# Minibinder interface with a bacterial DUF4242 protein

The target was a bacterial DUF4242 domain-containing protein. Its binding site centred on two loops, bordered by helices and short stretches of strand, and a 94-residue minibinder met this surface with three strands. All structures and binding effects described here were predicted computationally, and none was measured.

Target sequence: MANKKTYKKSQLNTYLIERNIPEAGKLSKDQLQGISEKSCNVLKTMGSGIEWIHSYVAENKVYCIYKAENEELILRHAKEGGFPADKITIVSNVIDPGTAKEK

Starting binder sequence: DAERREVMRELLDFFLRNGPDPTAEDVLANPRLRELVARVLGIDDPAELERFFAYFHLNPLGKDEEGRETYMVNVPFSRRGRRRSLAAIMPARQ

One target loop ran from Gly82 to Ala85, just after a helix ending in Ala78, Lys79, Glu80 and Gly81. The other offered the hydrophobic Ile21 and Leu27, and led into a helix carrying Gln31, Ile35 and Lys38.

On the starting binder's first strand, Tyr55 lay against target Lys79, and Leu61 against target Gln31 and Ile35. Between them, binder Asn59 hydrogen-bonded to target Lys38 and the backbone of Gly81 and Gly82. Binder Thr70, Met72 and Asn74 made contact from the second strand, and Ala87 and Ile89 from the third. Each step mutated the working design, meaning the best binder so far, and was compared with it.

## The first two strands

Step 1 introduced P76Q, which was predicted to strengthen binding. The proline on the binder's second strand had made no consistent contact, whereas glutamine hydrogen-bonded to the backbone of target Phe83. Its long amide side chain probably suited the loop's exposed backbone. Binder Tyr55 also gained a hydrogen bond to target Lys79 and binder Ser85 settled against target Pro84, while binder Thr70 lost its bond to target Gln31. P76Q was kept.

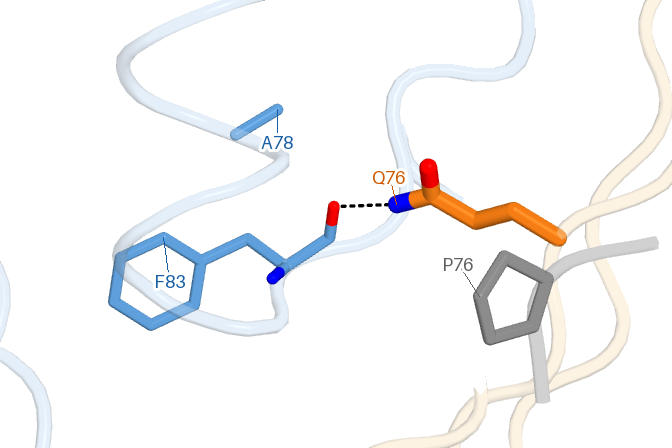
P76Q near target Ala78 and Phe83, with the old side chain in gray, the new one in orange and target residues in blue. The close-ups each come from a single predicted structure, whose polar contacts are dashed; the text follows the consensus of the predictions, so the two can differ.

In step 2, D64N left predicted binding about the same. The first-strand aspartate had only grazed target Gln31, and asparagine made no lasting contact, so the charge here seemed to matter little. The binder retained Asp64.

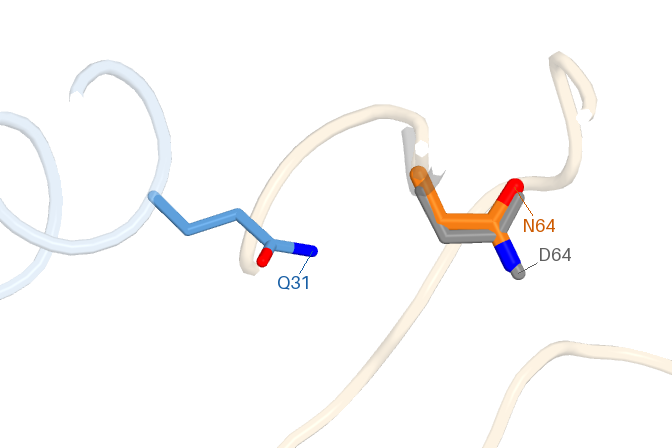
D64N beside target Gln31.

Step 3, Y55F, came out level in the prediction. Removing the hydroxyl cost the hydrogen bond to target Lys79, but the ring still rested on that lysine. This suggested that the ring, which can cover the nonpolar stretch of a lysine side chain, mattered more than the hydroxyl. The working design was unchanged.

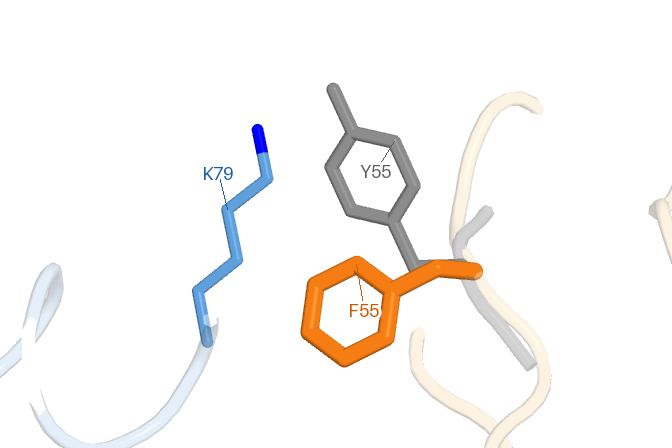
Y55F beside target Lys79.

With M72Q in step 4, the modelled interaction became much weaker. Binder Met72 had nestled against target Ile21 and Phe83, and with glutamine the binder could no longer be placed reliably. The two side chains are similar in length, so the likely problem was a polar amide on a hydrophobic patch. The mutation was dropped.

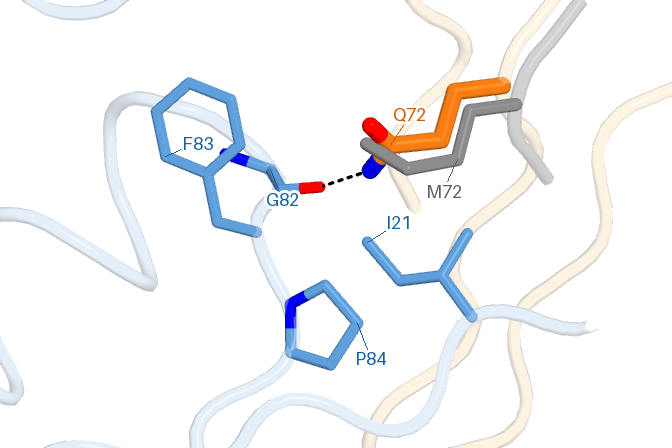
M72Q among target Ile21, Gly82, Phe83 and Pro84.

## Across the face of the sheet

Step 5 combined H57N/N74M/I89F and came out far behind in the prediction. Binder His57 had bonded to the backbone of target Lys79 and covered Gly82. Binder Asn74 had skimmed target Gly82 to Pro84, and binder Ile89 had leaned on target Ile21 and Leu27. No dependable complex emerged, so neither the shorter residue at 57 nor the bulkier ones at 74 and 89 could be singled out. None was kept.

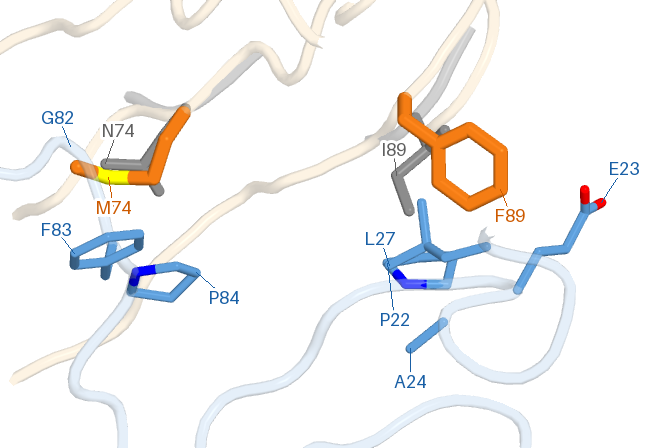
I89F and N74M with target Pro22 to Ala24, Leu27 and Gly82 to Pro84.

Y55W/L61Y/M72F, in step 6, was expected to hurt binding severely. It put larger or stiffer aromatic side chains where the binder had met target Lys79, Gln31 with Ile35, and Ile21 with Phe83. The variant's position on the target was uncertain. Crowding was a plausible cause, though the mutations were not separated, and the set was discarded.

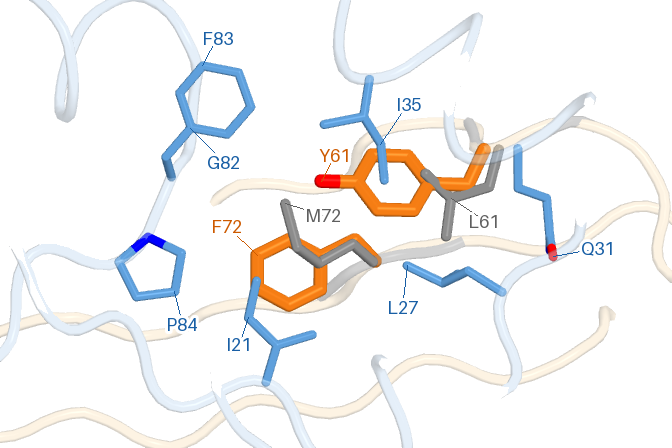
M72F and L61Y with target residues including Ile21, Gln31, Ile35 and Phe83.

In step 7, K63Y/T70V came out ahead in the prediction. Binder Lys63 and Thr70 had both brushed target Gln31. Afterwards valine, a nonpolar residue well suited to strands, still did so, while tyrosine had no regular partner. These local contacts did not explain the gain.

Farther away, binder Asn74 gained a hydrogen bond to the backbone of target Gly82, binder Arg83 a salt bridge to target Glu71, and binder Ser85 a hydrogen bond to target Asp86. Lost were the bonds from binder Tyr55 and Gln76 to target Lys79 and Phe83, and the contact of binder Ala87 with target Pro84. The sheet may have seated itself differently. Both mutations entered the working design, their individual shares unknown.

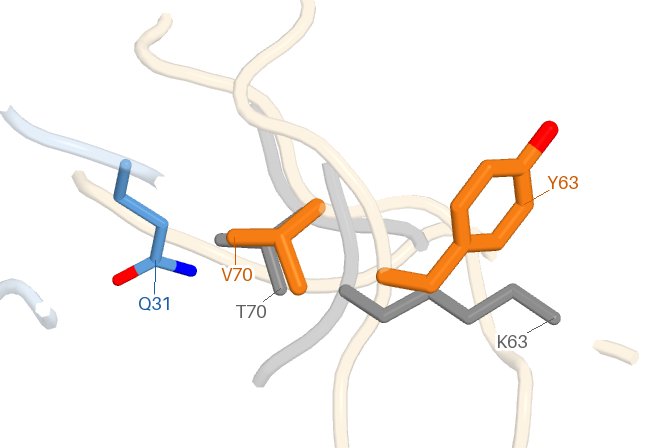
T70V and K63Y near target Gln31.

## Around the target's Gly82 to Ala85 loop

Step 8 made N74A, which was predicted to weaken binding. The binder's asparagine had bonded to the backbone of target Gly82 and rested on Pro84, while alanine only just reached Gly82. The bond between binder Ser85 and target Asp86 also disappeared. In this background, apparently nothing made up for those losses, and the mutation was set aside.

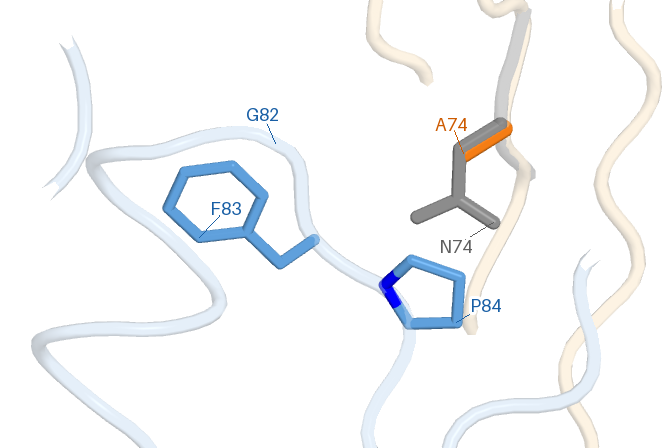
N74A beside target Gly82, Phe83 and Pro84.

Step 9 made Y55F/H57K/N74A, and the modelled interaction became much stronger. Binder Tyr55 had by then lain against target Ala78, Lys79 and Gly82 and bonded to the backbone of Phe83. Phenylalanine kept that packing and replaced the bond with a nonpolar contact. Binder Lys57 still covered target Gly82, but bonded to the backbone of Glu80 where histidine had used Lys79. Lysine's positive charge generally suits the free carbonyls at the end of a helix.

Binder Ala74 now sat on target Pro84, and binder Ala87 gained contact with target Ile21. Binder Asn59 and position 74 lost their bonds to target Gly82, and binder Ser85 left target Pro84. Since Y55F had been neutral in an earlier background and N74A unfavorable alone, the gain may have come from Lys57 or from the way the three fitted together. All three were carried forward.

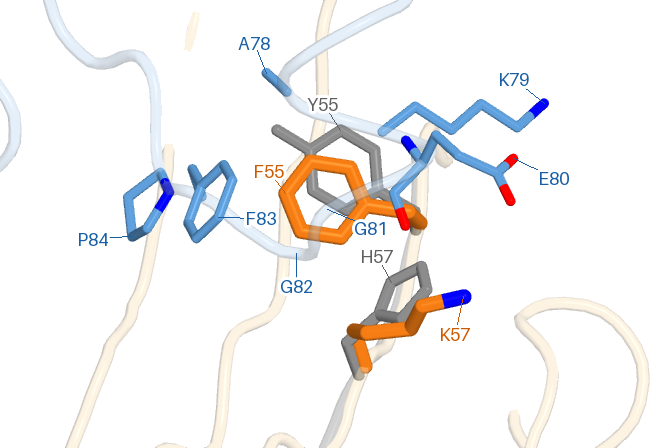
Y55F and H57K along target Ala78 to Pro84.

In step 10, F55Y/N59E/M72Q fell far behind in the prediction. It restored the hydroxyl at binder position 55, put an acid where binder Asn59 had bonded to target Lys38 and the Gly81 backbone, and again made binder position 72 polar. No trustworthy arrangement was found. M72Q had done similar damage alone and could have been enough here, leaving the effect of N59E unclear. The working design stood.

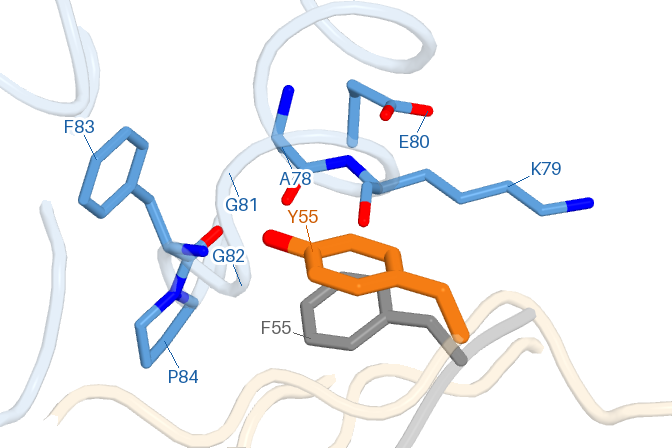
F55Y, overlaid on the earlier design's pose, along target Ala78 to Pro84.

Step 11, A74K/Q76N/R83L, was predicted to weaken binding greatly. Beforehand, binder Ala74 had touched target Pro84, binder Gln76 had bonded to the backbone of target Ala85, and binder Arg83 had paired with target Glu71. Lysine may have been too large and asparagine too short, and leucine could not form a salt bridge. With no reliable complex, these explanations could not be told apart. The mutations were not retained.

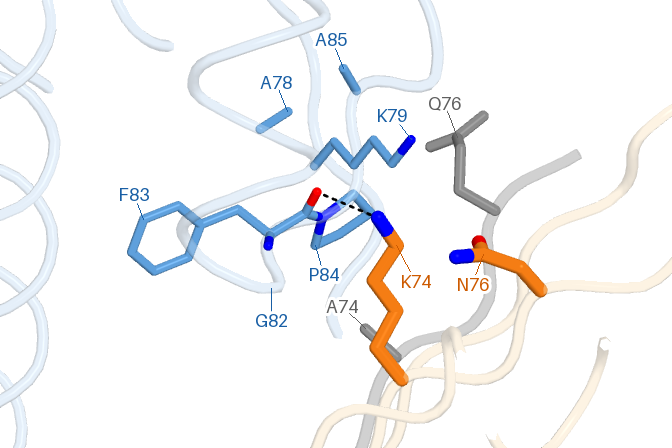
A74K and Q76N with target Ala78, Lys79 and Gly82 to Ala85.

## The periphery and the third strand

P46E, in step 12, made no appreciable difference to predicted binding. This position lay in the binder's fourth helix, where neither proline nor glutamate engaged the target consistently. The proline stayed.

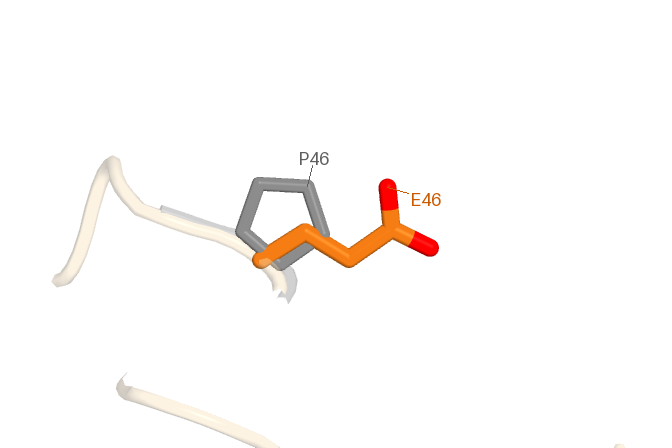
P46E, with no target residue close enough to be drawn.

Step 13 brought in L61H/S85F/A87M, which was expected to hurt considerably. Histidine replaced the binder leucine lying on target Gln31 and Ile35. On the third strand, phenylalanine removed the hydroxyl that had bonded to target Asp86, and methionine enlarged the alanine facing target Ile21. The binder found no well-defined placement, perhaps because of added polarity at 61 or added bulk at 85 and 87. The set was dropped.

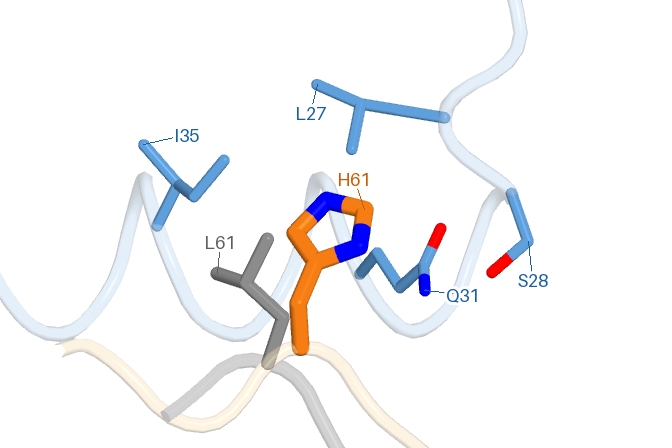
L61H, overlaid on the earlier design's pose, with target Leu27, Ser28, Gln31 and Ile35.

With F56W/R83Q/I89F in step 14, the modelled interaction got far weaker. Binder position 56 had no stable target contact before or after. Binder Gln83 lay on target Leu75 in place of the salt bridge to Glu71. Binder Phe89 kept target Ile21 and Leu27 and added Ala24, but binder Ala87 lost touch with target Ile21. The missing charge pair, or a ring that displaced the third strand, could have outweighed the extra packing. Nothing was carried forward.

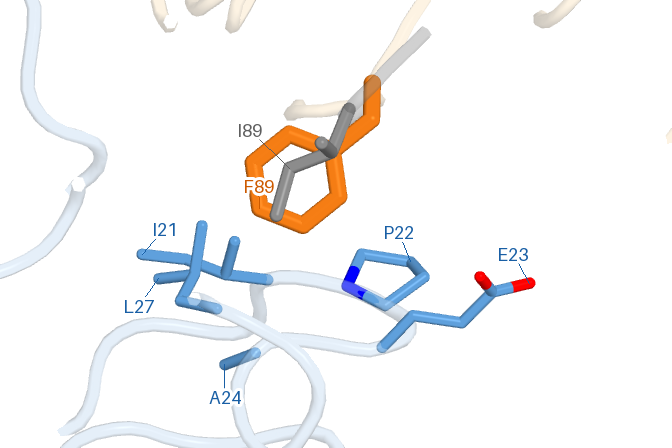
I89F with target Ile21 to Ala24 and Leu27.

## The target's helix end and its polar neighbours

In step 15, Q76F came out behind in the prediction. Phenylalanine gave up the hydrogen bond to the backbone of target Ala85 and spread over Ala78, Lys79, Gly82, Phe83 and Pro84. Meanwhile binder Phe55 lost target Ala78 and Gly82, and binder Ala74 shifted from target Pro84 to Gly82. New contacts from binder Lys57 to target Glu80, and from the binder's Leu61 backbone to target Gln31, did not compensate. The ring appeared to compete for surface its neighbours already covered, and the binder kept Gln76.

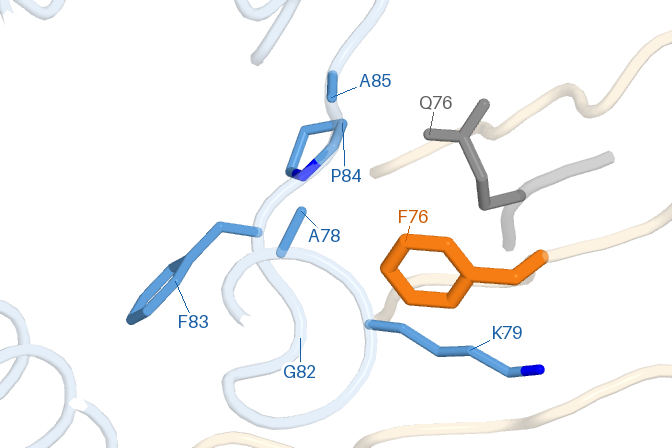
Q76F with target Ala78, Lys79 and Gly82 to Ala85.

Step 16 paired F55K/N59H and was predicted to weaken binding sharply. Binder Lys55 only grazed target Lys79, giving up the ring's broad packing. Binder His59 kept the backbone bond to target Gly81 and lay against Ile35, Lys38 and Phe83, but no longer bonded to Lys38. Binder Leu61, Ala74 and Ser85 picked up contacts, yet the bonds to target Ala85 and Asp86 vanished, and binder Lys57 came off target Gly82. Trading a ring for a positive charge beside a target lysine was a likely cost, though it was not isolated. Neither mutation was kept.

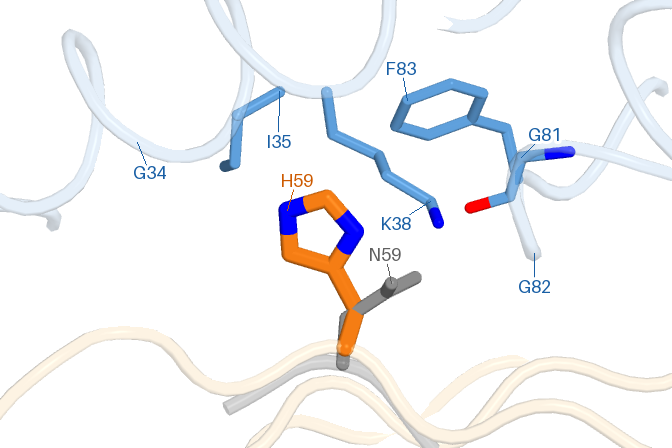
N59H with target Gly34, Ile35, Lys38 and Gly81 to Phe83.

K57R, in step 17, was expected neither to help nor to hurt. Arginine still covered target Gly82 and bonded to the backbone of Lys79 as well as Glu80, but it brought its positive charge close to target Lys38. The added bonding and the repulsion may have cancelled. The binder retained Lys57.

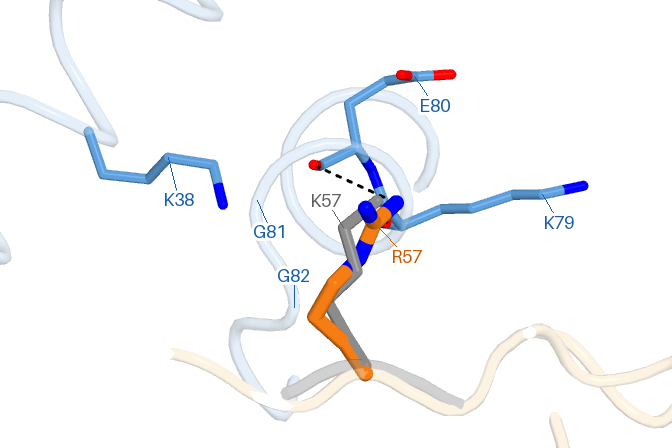
K57R with target Lys38 and Lys79 to Gly82.

Step 18, R83L/S85I/A87E, came out far behind in the prediction. Nonpolar side chains replaced the binder's partners for target Glu71 and Asp86, while a charged one replaced the alanine on target Ile21. This reversed the third strand's polarity pattern, which may be why no credible bound arrangement appeared. The mutations were discarded.

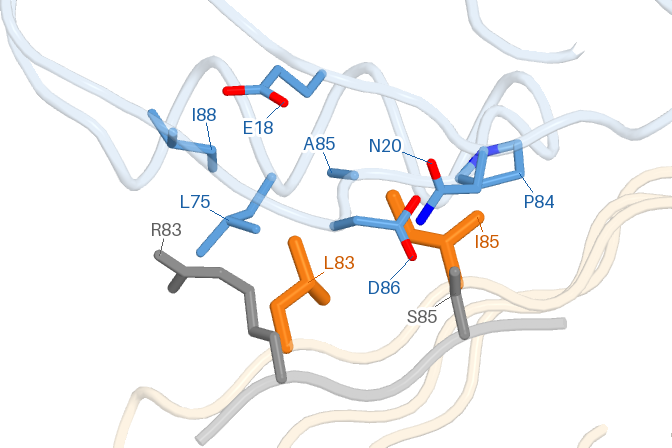
R83L and S85I, overlaid on the earlier design's pose, with target residues including Asn20, Leu75, Pro84 and Asp86.

## The whole interface

The best design overall was the one made in step 9, carrying Y55F/H57K/K63Y/T70V/N74A/P76Q. It came out far ahead of the starting binder in the prediction, and its interface was modelled with confidence.

Final binder sequence: DAERREVMRELLDFFLRNGPDPTAEDVLANPRLRELVARVLGIDDPAELERFFAFFKLNPLGYDEEGREVYMVAVQFSRRGRRRSLAAIMPARQ

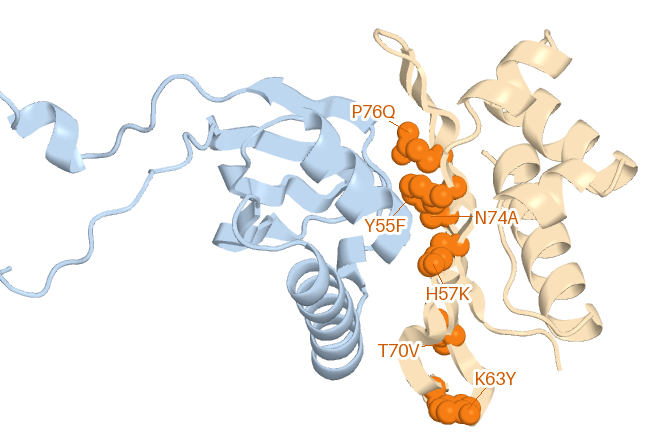
The final complex, with the target in pale blue, the binder in pale orange and side chains that differ from the start as orange spheres.

The predictions favored a hydrophobic centre of moderately sized side chains: binder Met72 on target Ile21 and Phe83, binder Leu61 on target Gln31 and Ile35, and binder Ala87 and Ile89 on the target's Ile21 and Leu27 patch. The case for Met72 was clearest, because the others changed only in combinations.

Along the target's helix end and the following loop, they favored an aromatic ring at binder position 55 and hydrogen-bond donors able to reach the target backbone: lysine or arginine at 57, asparagine at 59 and glutamine at 76. Alanine at binder position 74 was favored only together with Phe55 and Lys57. At the rim, the preferred designs matched target Glu71 and Asp86 with binder Arg83 and Ser85.

The predictions argued against a polar residue at binder position 72 and a second ring at 76. They also disfavored combinations that enlarged several interface side chains, removed the ring at 55 or took away the partners of the target's acidic rim.